Engineer: The target is cell division protein ZapA from Prevotellaceae: MAEENNKLHIKLHVYDTDISVNVLRDDEAYYRRAAKLITDTVNTYAAVFKGRKTDKELLYMALIDIALRFEKESGRNDTAPYSDILGKLTSEIEEALK

The starting antibody Fv, numbered sequentially along each chain, is: VH: EVQLVESGGGLVQPKGSLKLSCAASGFTFSSYTMNWVRQAPGKGLEWVARIESKSNNYATYYADSVKDRFTISRDDSQSMLYLQMNNLKTEDTAMYYCVRIEEFKLTLVNLEIFAYWGQGTLVTVSA VL: DIQMTQSTSSLSASLGDRVTISCRASQDVDFGVNWYQQKPDGTVKVLIYYASNLQSGVPSRFSGSGSGTDYSLTISNLEQEDIATYFCQQQYSYPVTFGGGTKLEIK

Backbone model:
């Protein structure tokens, strides 16, 4: 009962597609930031190539871009526990102030 | 308005030395990568040297033709770019341009534009 | 090093003409080509970056195209102020290199 109220059904707009997901309430902001990151990255490459790449190619370029950022962070981050905690606290404070 | 003004060119004998200067104004000099580009009389353009911004630790790069003879440097407090040229050769005779680089580095694509050019300063190396 | 070749060193055209200046890279440079204009007084400015993107403040009669090893600059509706030498440049890898230039004259 309390755990059921802690979940949301949301629709993410990602580039040109809507994707429905069920998420924990505490995670909603991360999902929306991820959708924006993907969309912004695709649009950045689309602007550079101006129709000279297909949407599939642009999506893979964006996927590689984001996956490389992740792999580099995973490979060097010996402070990840503290960064995760600070990031979560910052997000909660920012949401409370809205 | 962005302005780049080169100076210090002149006539010099082979194996001599000369120091070029570029006075920058109208922008935050310390934030930009700067290049030297040269053009021999009646010829095309040739990249000579690059010095990166403060945030990239002032990293320097040189064309093979000038490596170990030329030194690029900058003074961000005075908004000045320099090129120290030693052991000059006749093939170094050229108009030397100071260039501000516009760059935008994406993970899969690097945009690098030689966006703003000075008027140039002439170096003539002749016996 | 990547060589950039502009096979036409000089070109004459009439006002109002459409001219195309070609540039070939010695290897695939994946759209990493910029175009520069050098006026007779020595002034240099960028026209096109990354093969086809028009620099802010450049007239729309300038356009760029190409892929792989073959790139071109097109000037439509040629005007007197377009008298200049045009250089392509690869920005794909250092050392960045320029073509030999194409001098454009108006008849």
């Amino acid at each position: 009962m309390a755990e059921e109220n802690n979940k949301l059904h949301i629709k993410l707009h990602v580039y040109d597609t809507d994707i429905s997901v069920n998420v924990l309430r505490d995670d909603e902001a991360y999902y929306r930031r991820a959708a924006k990151l993907i969309t912004d990255t695709v649009n950045t490459y689309a602007a550079v190539f101006k129709g000279r790449k297909t949407d599939k190619e642009l999506l893979y370029m964006a996927l590689i871009d984001i996956a490389l950022r992740f792999e580099k962070e995973s490979g060097r981050n010996d402070t990840a526990p503290y960064s995760d905690i600070l990031g979560k606290l910052t997000s909660e404070i920012e949401e409370a102030l809205k | 308005e962005v302005q780049l003004v080169e100076s210090g060119g002149g006539l010099v004998q082979p194996k001599g030395s000369l120091k070029l200067s570029c006075a920058a104004s109208g922008f935050t000099f310390s934030s930009y990568t700067m290049n030297w580009v040269r053009q021999a009389p009646g010829k095309g353009l040739e990249w000579v040297a690059r010095i990166e911004s403060k945030s990239n630790n002032y990293a320097t790069y040189y064309a093979d033709s000038v490596k170990d003879r030329f030194t690029i440097s900058r003074d961000d407090s005075q908004s000045m770019l320099y090129l120290q040229m030693n052991n000059l050769k006749t093939e170094d005779t050229a108009m030397y341009y100071c260039v501000r680089i516009e760059e935008f580095k994406l993970t899969l694509v690097n945009l690098e534009i030689f966006a703003y050019w000075g008027q140039g300063t002439l170096v003539t190396v002749s016996a | 090093d990547i060589q950039m070749t502009q096979s036409t060193s000089s070109l004459s055209a009439s006002l109002g003409d459409r001219v195309t200046i070609s540039c070939r890279a010695s290897q695939d440079v994946d759209f990493g080509v910029n175009w520069y204009q050098q006026k007779p007084d020595g002034t240099v400015k960028v026209l096109i970056y990354y093969a086809s993107n028009l620099q802010s403040g450049v007239p729309s009669r300038f356009s760029g195209s190409g892929s792989g090893t073959d790139y071109s600059l097109t000037i439509s509706n040629l005007e007197q102020e377009d008298i200049a030498t045009y250089f392509c440049q690869q920005q794909y890898s250092y050392p960045v290199t320029f073509g030999g230039g194409t001098k454009l004259e108006i008849k």

Analyst: Every structure and outcome here comes from prediction, with no binding measurements behind it.

Engineer: What happens with light-chain phenylalanine 31 to tryptophan, in CDR-L1, and tyrosine 50 to tryptophan, in CDR-L2?

Analyst: The variant ranks about the same. The model cannot place the antibody reliably with or without the larger rings, so there are no contacts to interpret. The starting design remains the baseline.

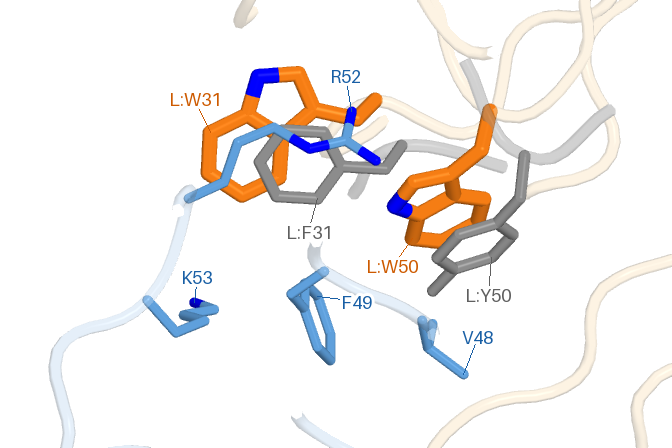
Light-chain phenylalanine 31 and tyrosine 50 to tryptophan near target Val48, Phe49, Arg52 and Lys53, with old side chains gray, new ones orange and target residues blue. Dashes in these pictures mark polar contacts in a single prediction; the discussion ignores those that don't recur across predictions.

Engineer: And heavy-chain threonine 107 to alanine, in CDR-H3?

Analyst: Predicted binding is stronger, and this becomes the baseline. A credible pose emerges, with Ala107 resting against target Asp65 and its backbone hydrogen-bonding to target Tyr45 and Asp65, both in helices. Threonine branches right beside the backbone, which may have hindered such a close approach.

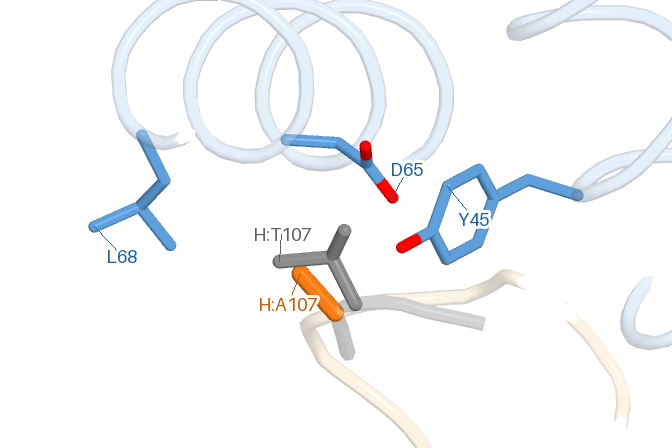
Heavy-chain threonine 107 to alanine, with target Tyr45, Asp65 and Leu68.

Engineer: What about its neighbor, heavy-chain leucine 106 to lysine?

Analyst: The ranking is essentially unchanged, so Leu106 stays. Lysine lies against target Thr44 and Tyr45 as leucine does, presumably using its hydrocarbon stem, but brings a positive charge near target Arg69. Heavy-chain Phe104 gains contact with Thr44, while Ala107 loses its bond to Asp65 and Val109 leaves target Phe49. These changes may cancel out.

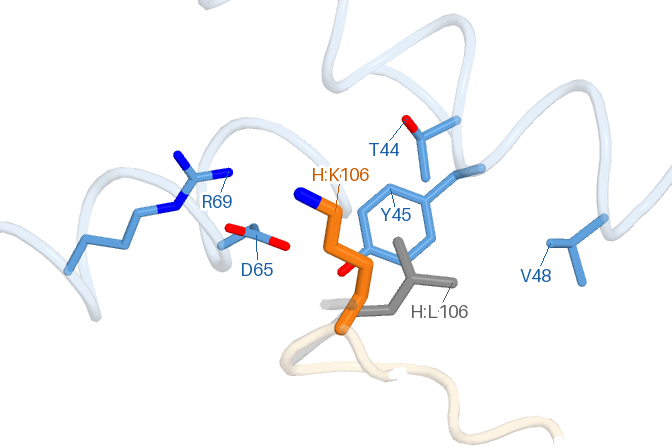
Heavy-chain leucine 106 to lysine, with target Thr44, Tyr45, Val48, Asp65 and Arg69.

Engineer: And heavy-chain leucine 106 to histidine?

Analyst: That ranks worse, and we keep leucine. The packing against target Thr44 and Tyr45 gives way to an uncertain pose. A rigid, polar ring may fit this surface less readily than the aliphatic chains of leucine and lysine.

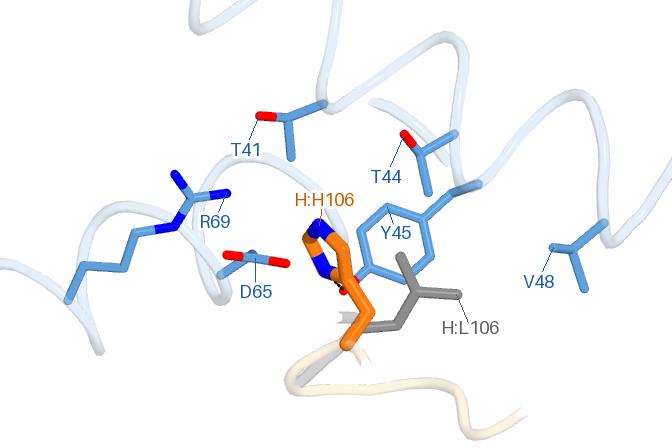
Heavy-chain leucine 106 to histidine, with target Thr41, Thr44, Tyr45, Val48, Asp65 and Arg69.

Engineer: Further along CDR-H3, how do heavy-chain leucine 108 to threonine and valine 109 to leucine fare together?

Analyst: The modelled interface deteriorates, and neither is kept. In the baseline, Leu108 nestles among target Tyr45, Met61, Ile64 and Asp65, with a backbone hydrogen bond to Tyr45, while Val109 touches target Phe49. The variant has no dependable pose. Threonine may be too short and polar for that largely hydrophobic patch, but either replacement could be responsible.

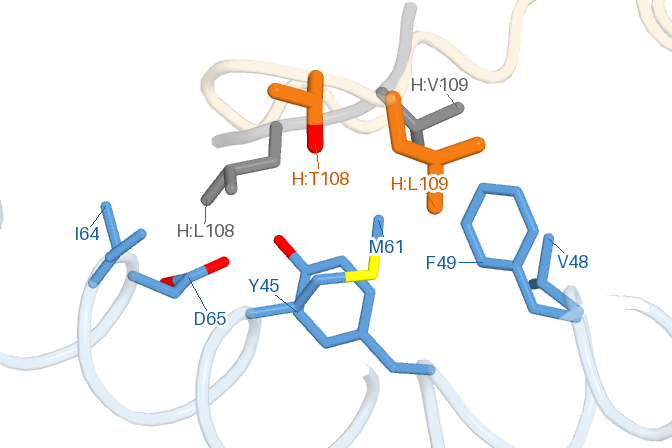
Heavy-chain leucine 108 to threonine and valine 109 to leucine, superposed on the earlier pose, with target Tyr45, Val48, Phe49, Met61, Ile64 and Asp65.

Engineer: What does heavy-chain leucine 108 to serine do alone?

Analyst: Predicted binding is weaker, so Leu108 remains. Again the model finds no trustworthy placement, and here a single replacement is enough. Serine probably cannot supply the nonpolar surface that leucine presents to target Tyr45, Met61 and Ile64.

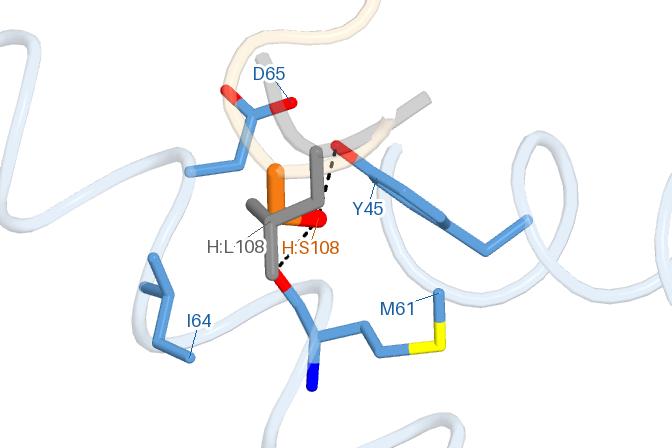
Heavy-chain leucine 108 to serine, with target Tyr45, Met61, Ile64 and Asp65.

Engineer: How about light-chain phenylalanine 31 to arginine with asparagine 53 to threonine, in CDR-L2?

Analyst: The pair ranks worse and is dropped. Baseline Phe31 leans on target Arg52, in a loop, and Asn53 only grazes target Ala47 and Val48. With both replaced, the pose becomes uncertain. An arginine facing Arg52 could be repelled, though its effect cannot be separated from the threonine's.

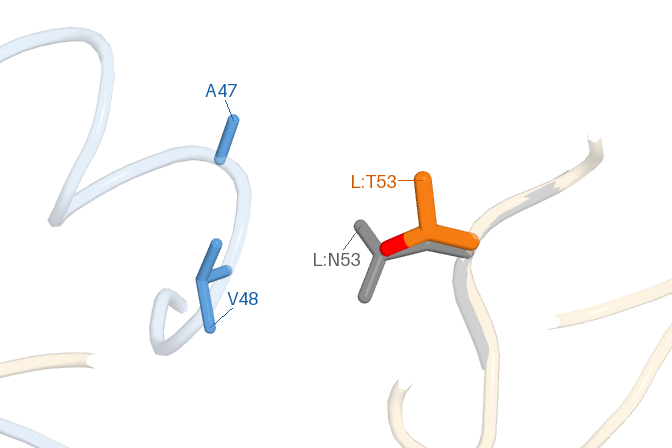
Light-chain asparagine 53 to threonine, superposed on the earlier pose, with target Ala47 and Val48.

Engineer: And heavy-chain leucine 108 to phenylalanine with light-chain tyrosine 50 to lysine?

Analyst: The modelled interface deteriorates, leaving the baseline as it is. Phe108 retains the backbone bond to target Tyr45 and the hydrophobic contacts, but loses target Asp65, which heavy-chain Leu106 now touches. Light-chain Tyr50 covers target Val48 and Phe49, whereas lysine reaches only Val48. Losing that aromatic contact may matter, as may the bulkier ring at 108.

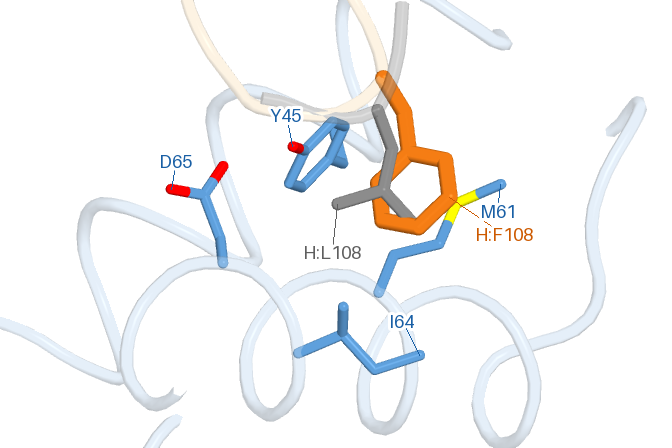
Heavy-chain leucine 108 to phenylalanine, with target Tyr45, Met61, Ile64 and Asp65.

Engineer: What comes of heavy-chain phenylalanine 104 to leucine, in CDR-H3, and light-chain serine 52 to asparagine, in CDR-L2?

Analyst: The modelled interface improves, and both enter the baseline. Neither original residue has a consistent target contact. Leu104 now brushes target Thr44 and Val48, while Asn52 lies against target Arg52 and hydrogen-bonds to it, a natural role for an amide beside arginine. Light-chain Tyr50 also gains contact with Arg52. The light-chain gains look the likelier explanation, but neither replacement is tested alone.

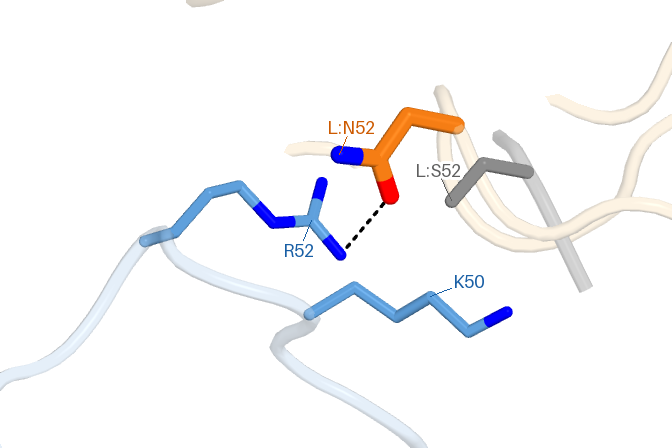
Light-chain serine 52 to asparagine, with target Lys50 and Arg52.

Engineer: What about heavy-chain leucine 106 to threonine with alanine 107 to asparagine?

Analyst: This variant ranks better and is the new baseline. Thr106 gives up target Thr44 but hydrogen-bonds to Tyr45 while still lying against it. Asn107 reaches further than alanine, bonding to target Lys72 and to the side chain and backbone of Asp65, and touching Leu68. Its amide can both donate and accept hydrogen bonds, which suits these oppositely charged neighbors.

Elsewhere in the heavy chain, Leu104 settles against Thr44, Leu108 loses its backbone bond to Tyr45, and Val109 leaves target Val48. The net gain belongs to the pair.

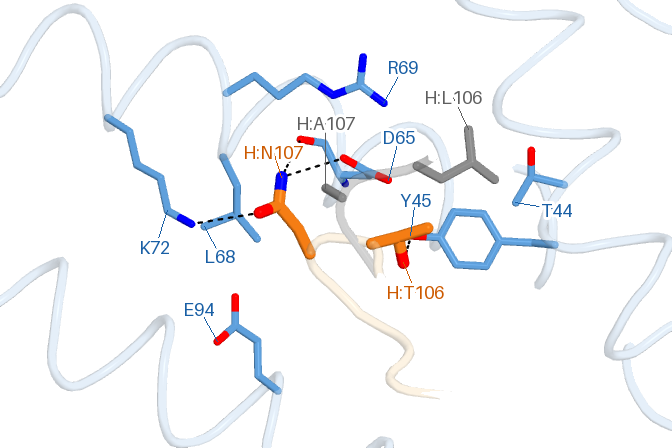
Heavy-chain leucine 106 to threonine and alanine 107 to asparagine, with target Thr44, Tyr45, Asp65, Leu68, Arg69, Lys72 and Glu94.

Engineer: And heavy-chain asparagine 107 to alanine with light-chain asparagine 53 to histidine?

Analyst: Predicted binding weakens, so the baseline holds. Ala107 still touches target Asp65, but the asparagine's hydrogen bonds and Leu68 contact disappear. Light-chain Asn53 bonds to the backbone of target Val48; histidine keeps that, adds the Ala47 backbone, and rests on Val48 and Lys50. Heavy-chain Leu108 and Val109 recover their lost contacts. With gains elsewhere, removing the amide at 107 seems the likelier cost.

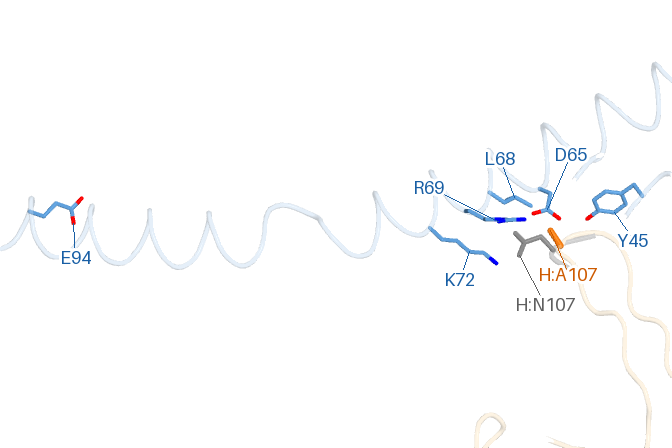
Heavy-chain asparagine 107 to alanine, with target Tyr45, Asp65, Leu68, Arg69, Lys72 and Glu94.

Engineer: Suppose light-chain asparagine 53 to histidine comes with heavy-chain leucine 108 to tryptophan?

Analyst: That ranks far worse, and neither is adopted. His53 makes the same contacts as in the previous variant. Trp108 keeps leucine's packing and adds hydrogen bonds to target Asp65 and the Met61 backbone, while heavy-chain Val109 regains Val48. However, heavy-chain Asn107 loses Leu68 and its bond to the Asp65 backbone, and Leu104 leaves Thr44. The large indole may be displacing its neighbors.

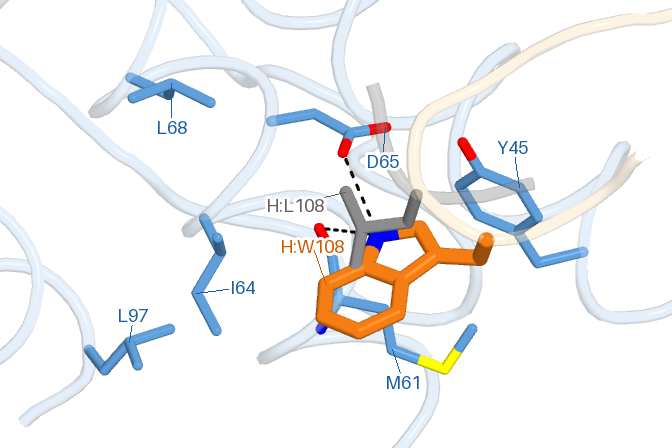
Heavy-chain leucine 108 to tryptophan, with target Tyr45, Met61, Ile64, Asp65, Leu68 and Leu97.

Engineer: And light-chain asparagine 53 to histidine with heavy-chain threonine 106 to leucine?

Analyst: Predicted binding is stronger, and both are carried forward. The pose shifts. Leu106 trades threonine's hydrogen bond for packing across target Thr44 and Tyr45, and His53 again engages Ala47, Val48 and Lys50. Heavy-chain Leu108 regains its backbone bond to Tyr45, Val109 meets Val48, and light-chain Phe31 reaches target Phe49.

In exchange, heavy-chain Leu104 leaves Thr44, and Asn107 loses its bonds to Lys72 and the Asp65 backbone. Broader packing plausibly outweighs those losses, though neither replacement can take sole credit.

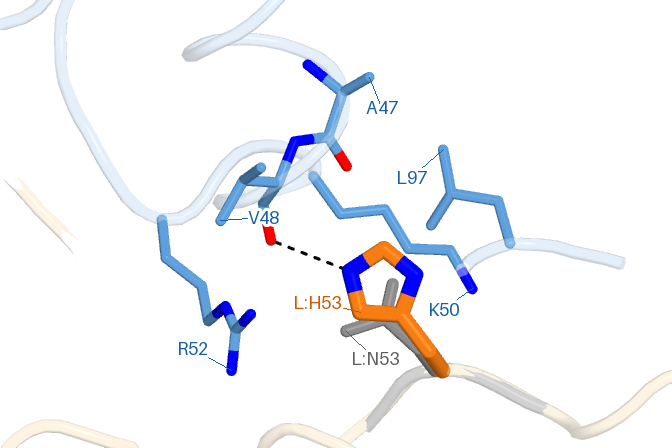
Light-chain asparagine 53 to histidine, with the earlier binder superposed on the variant's pose and target Ala47, Val48, Lys50, Arg52 and Leu97.

Engineer: What does heavy-chain leucine 108 to tryptophan do by itself?

Analyst: The modelled interface deteriorates, and leucine stays. Tryptophan again bonds to target Met61 and Asp65, but the pose moves and the backbone bond to Tyr45 passes from residue 108 to heavy-chain Asn107. Heavy-chain Leu106 loses Thr44, and light-chain Phe31 and Tyr50 both leave Phe49. Accommodating the larger ring appears to cost more across the interface than it gains locally.

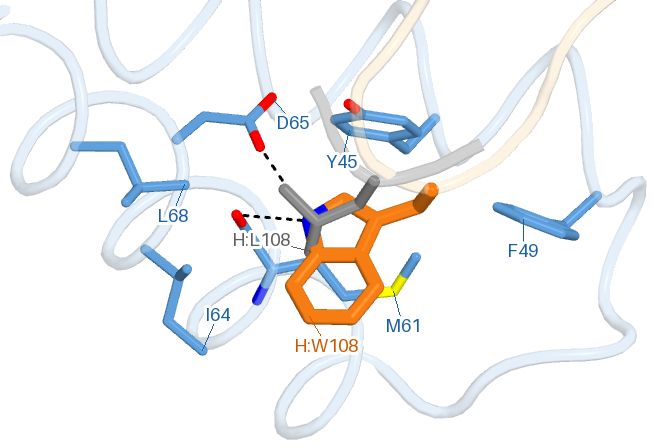
Heavy-chain leucine 108 to tryptophan, with target Tyr45, Phe49, Met61, Ile64, Asp65 and Leu68.

Engineer: How about heavy-chain glutamate 102 to asparagine with asparagine 107 to alanine, both in CDR-H3?

Analyst: The variant ranks worse and is set aside. Position 102 has no persistent target contact either way. Ala107 gains a backbone bond to target Tyr45, and heavy-chain Leu111 reaches Val48, but the asparagine's bond to Asp65 and contact with Leu68 are gone. That again suggests the amide matters, although an indirect effect from 102 remains possible.

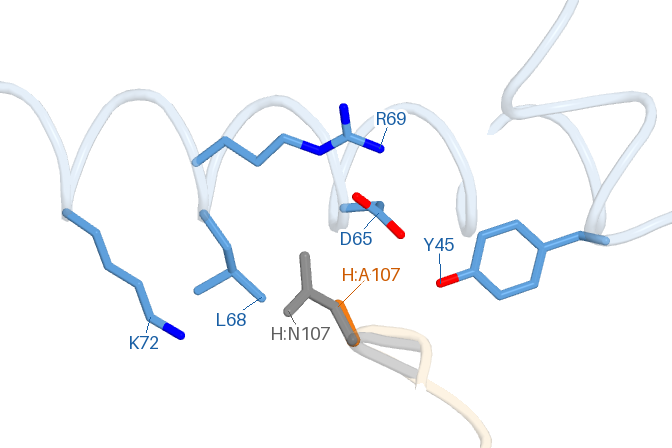
Heavy-chain asparagine 107 to alanine, with target Tyr45, Asp65, Leu68, Arg69 and Lys72.

Engineer: And heavy-chain tyrosine 32 to histidine, in CDR-H1, with leucine 108 to tryptophan?

Analyst: Predicted binding is much weaker, so the baseline stands. Trp108 makes its familiar contacts, the pose shifts, and light-chain Phe31 and Tyr50 again lose target Phe49. Tyr50 also loses its backbone bond to target Arg52. The drop exceeds that with tryptophan alone, yet neither Tyr32 nor His32 steadily touches the target, so direct contacts do not explain histidine's part.

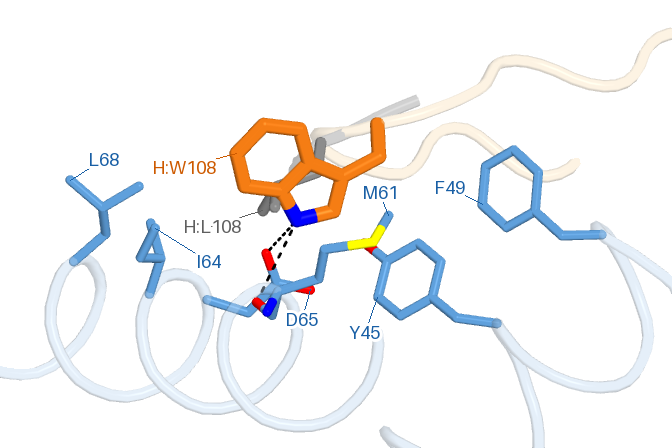
Heavy-chain leucine 108 to tryptophan, with target Tyr45, Phe49, Met61, Ile64, Asp65 and Leu68.

Engineer: Which design is best overall?

Analyst: The current baseline, which ranks far better than the start and has a moderately confident predicted interface. It carries heavy-chain phenylalanine 104 to leucine and threonine 107 to asparagine, plus light-chain serine 52 to asparagine and asparagine 53 to histidine.

Its sequence is: VH: EVQLVESGGGLVQPKGSLKLSCAASGFTFSSYTMNWVRQAPGKGLEWVARIESKSNNYATYYADSVKDRFTISRDDSQSMLYLQMNNLKTEDTAMYYCVRIEELKLNLVNLEIFAYWGQGTLVTVSA VL: DIQMTQSTSSLSASLGDRVTISCRASQDVDFGVNWYQQKPDGTVKVLIYYANHLQSGVPSRFSGSGSGTDYSLTISNLEQEDIATYFCQQQYSYPVTFGGGTKLEIK

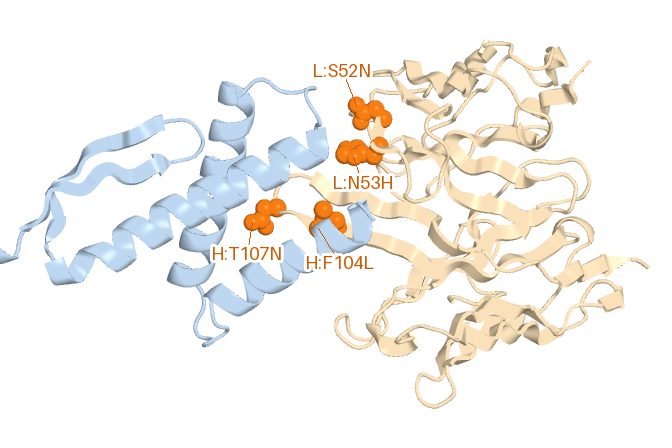
The whole final complex, with the target pale blue, the binder pale orange and side chains that differ from the start as orange spheres.

Engineer: What does this target want from a binder?

Analyst: The predictions favor a mostly aliphatic CDR-H3 against the target's helices. Heavy-chain Leu108 fits among Tyr45, Met61 and Ile64, flanked by Leu106 on Thr44 and Tyr45, and Val109 on Tyr45 and Val48. At 107, they favor an amide that bonds to Asp65 and touches Leu68.

In the light chain, they favor aromatic Phe31 and Tyr50 against target Phe49, with polar Asn52 at target Arg52 and His53 along the Ala47 and Val48 backbone. That evidence comes from paired replacements, so it is less certain.

They disfavor small polar residues or tryptophan at heavy-chain 108, histidine at 106, the original threonine at 107, and possibly positive charges at light-chain 31 and 50. Extra hydrogen bonds from one residue are not expected to help if they cost packing across the rest of the interface.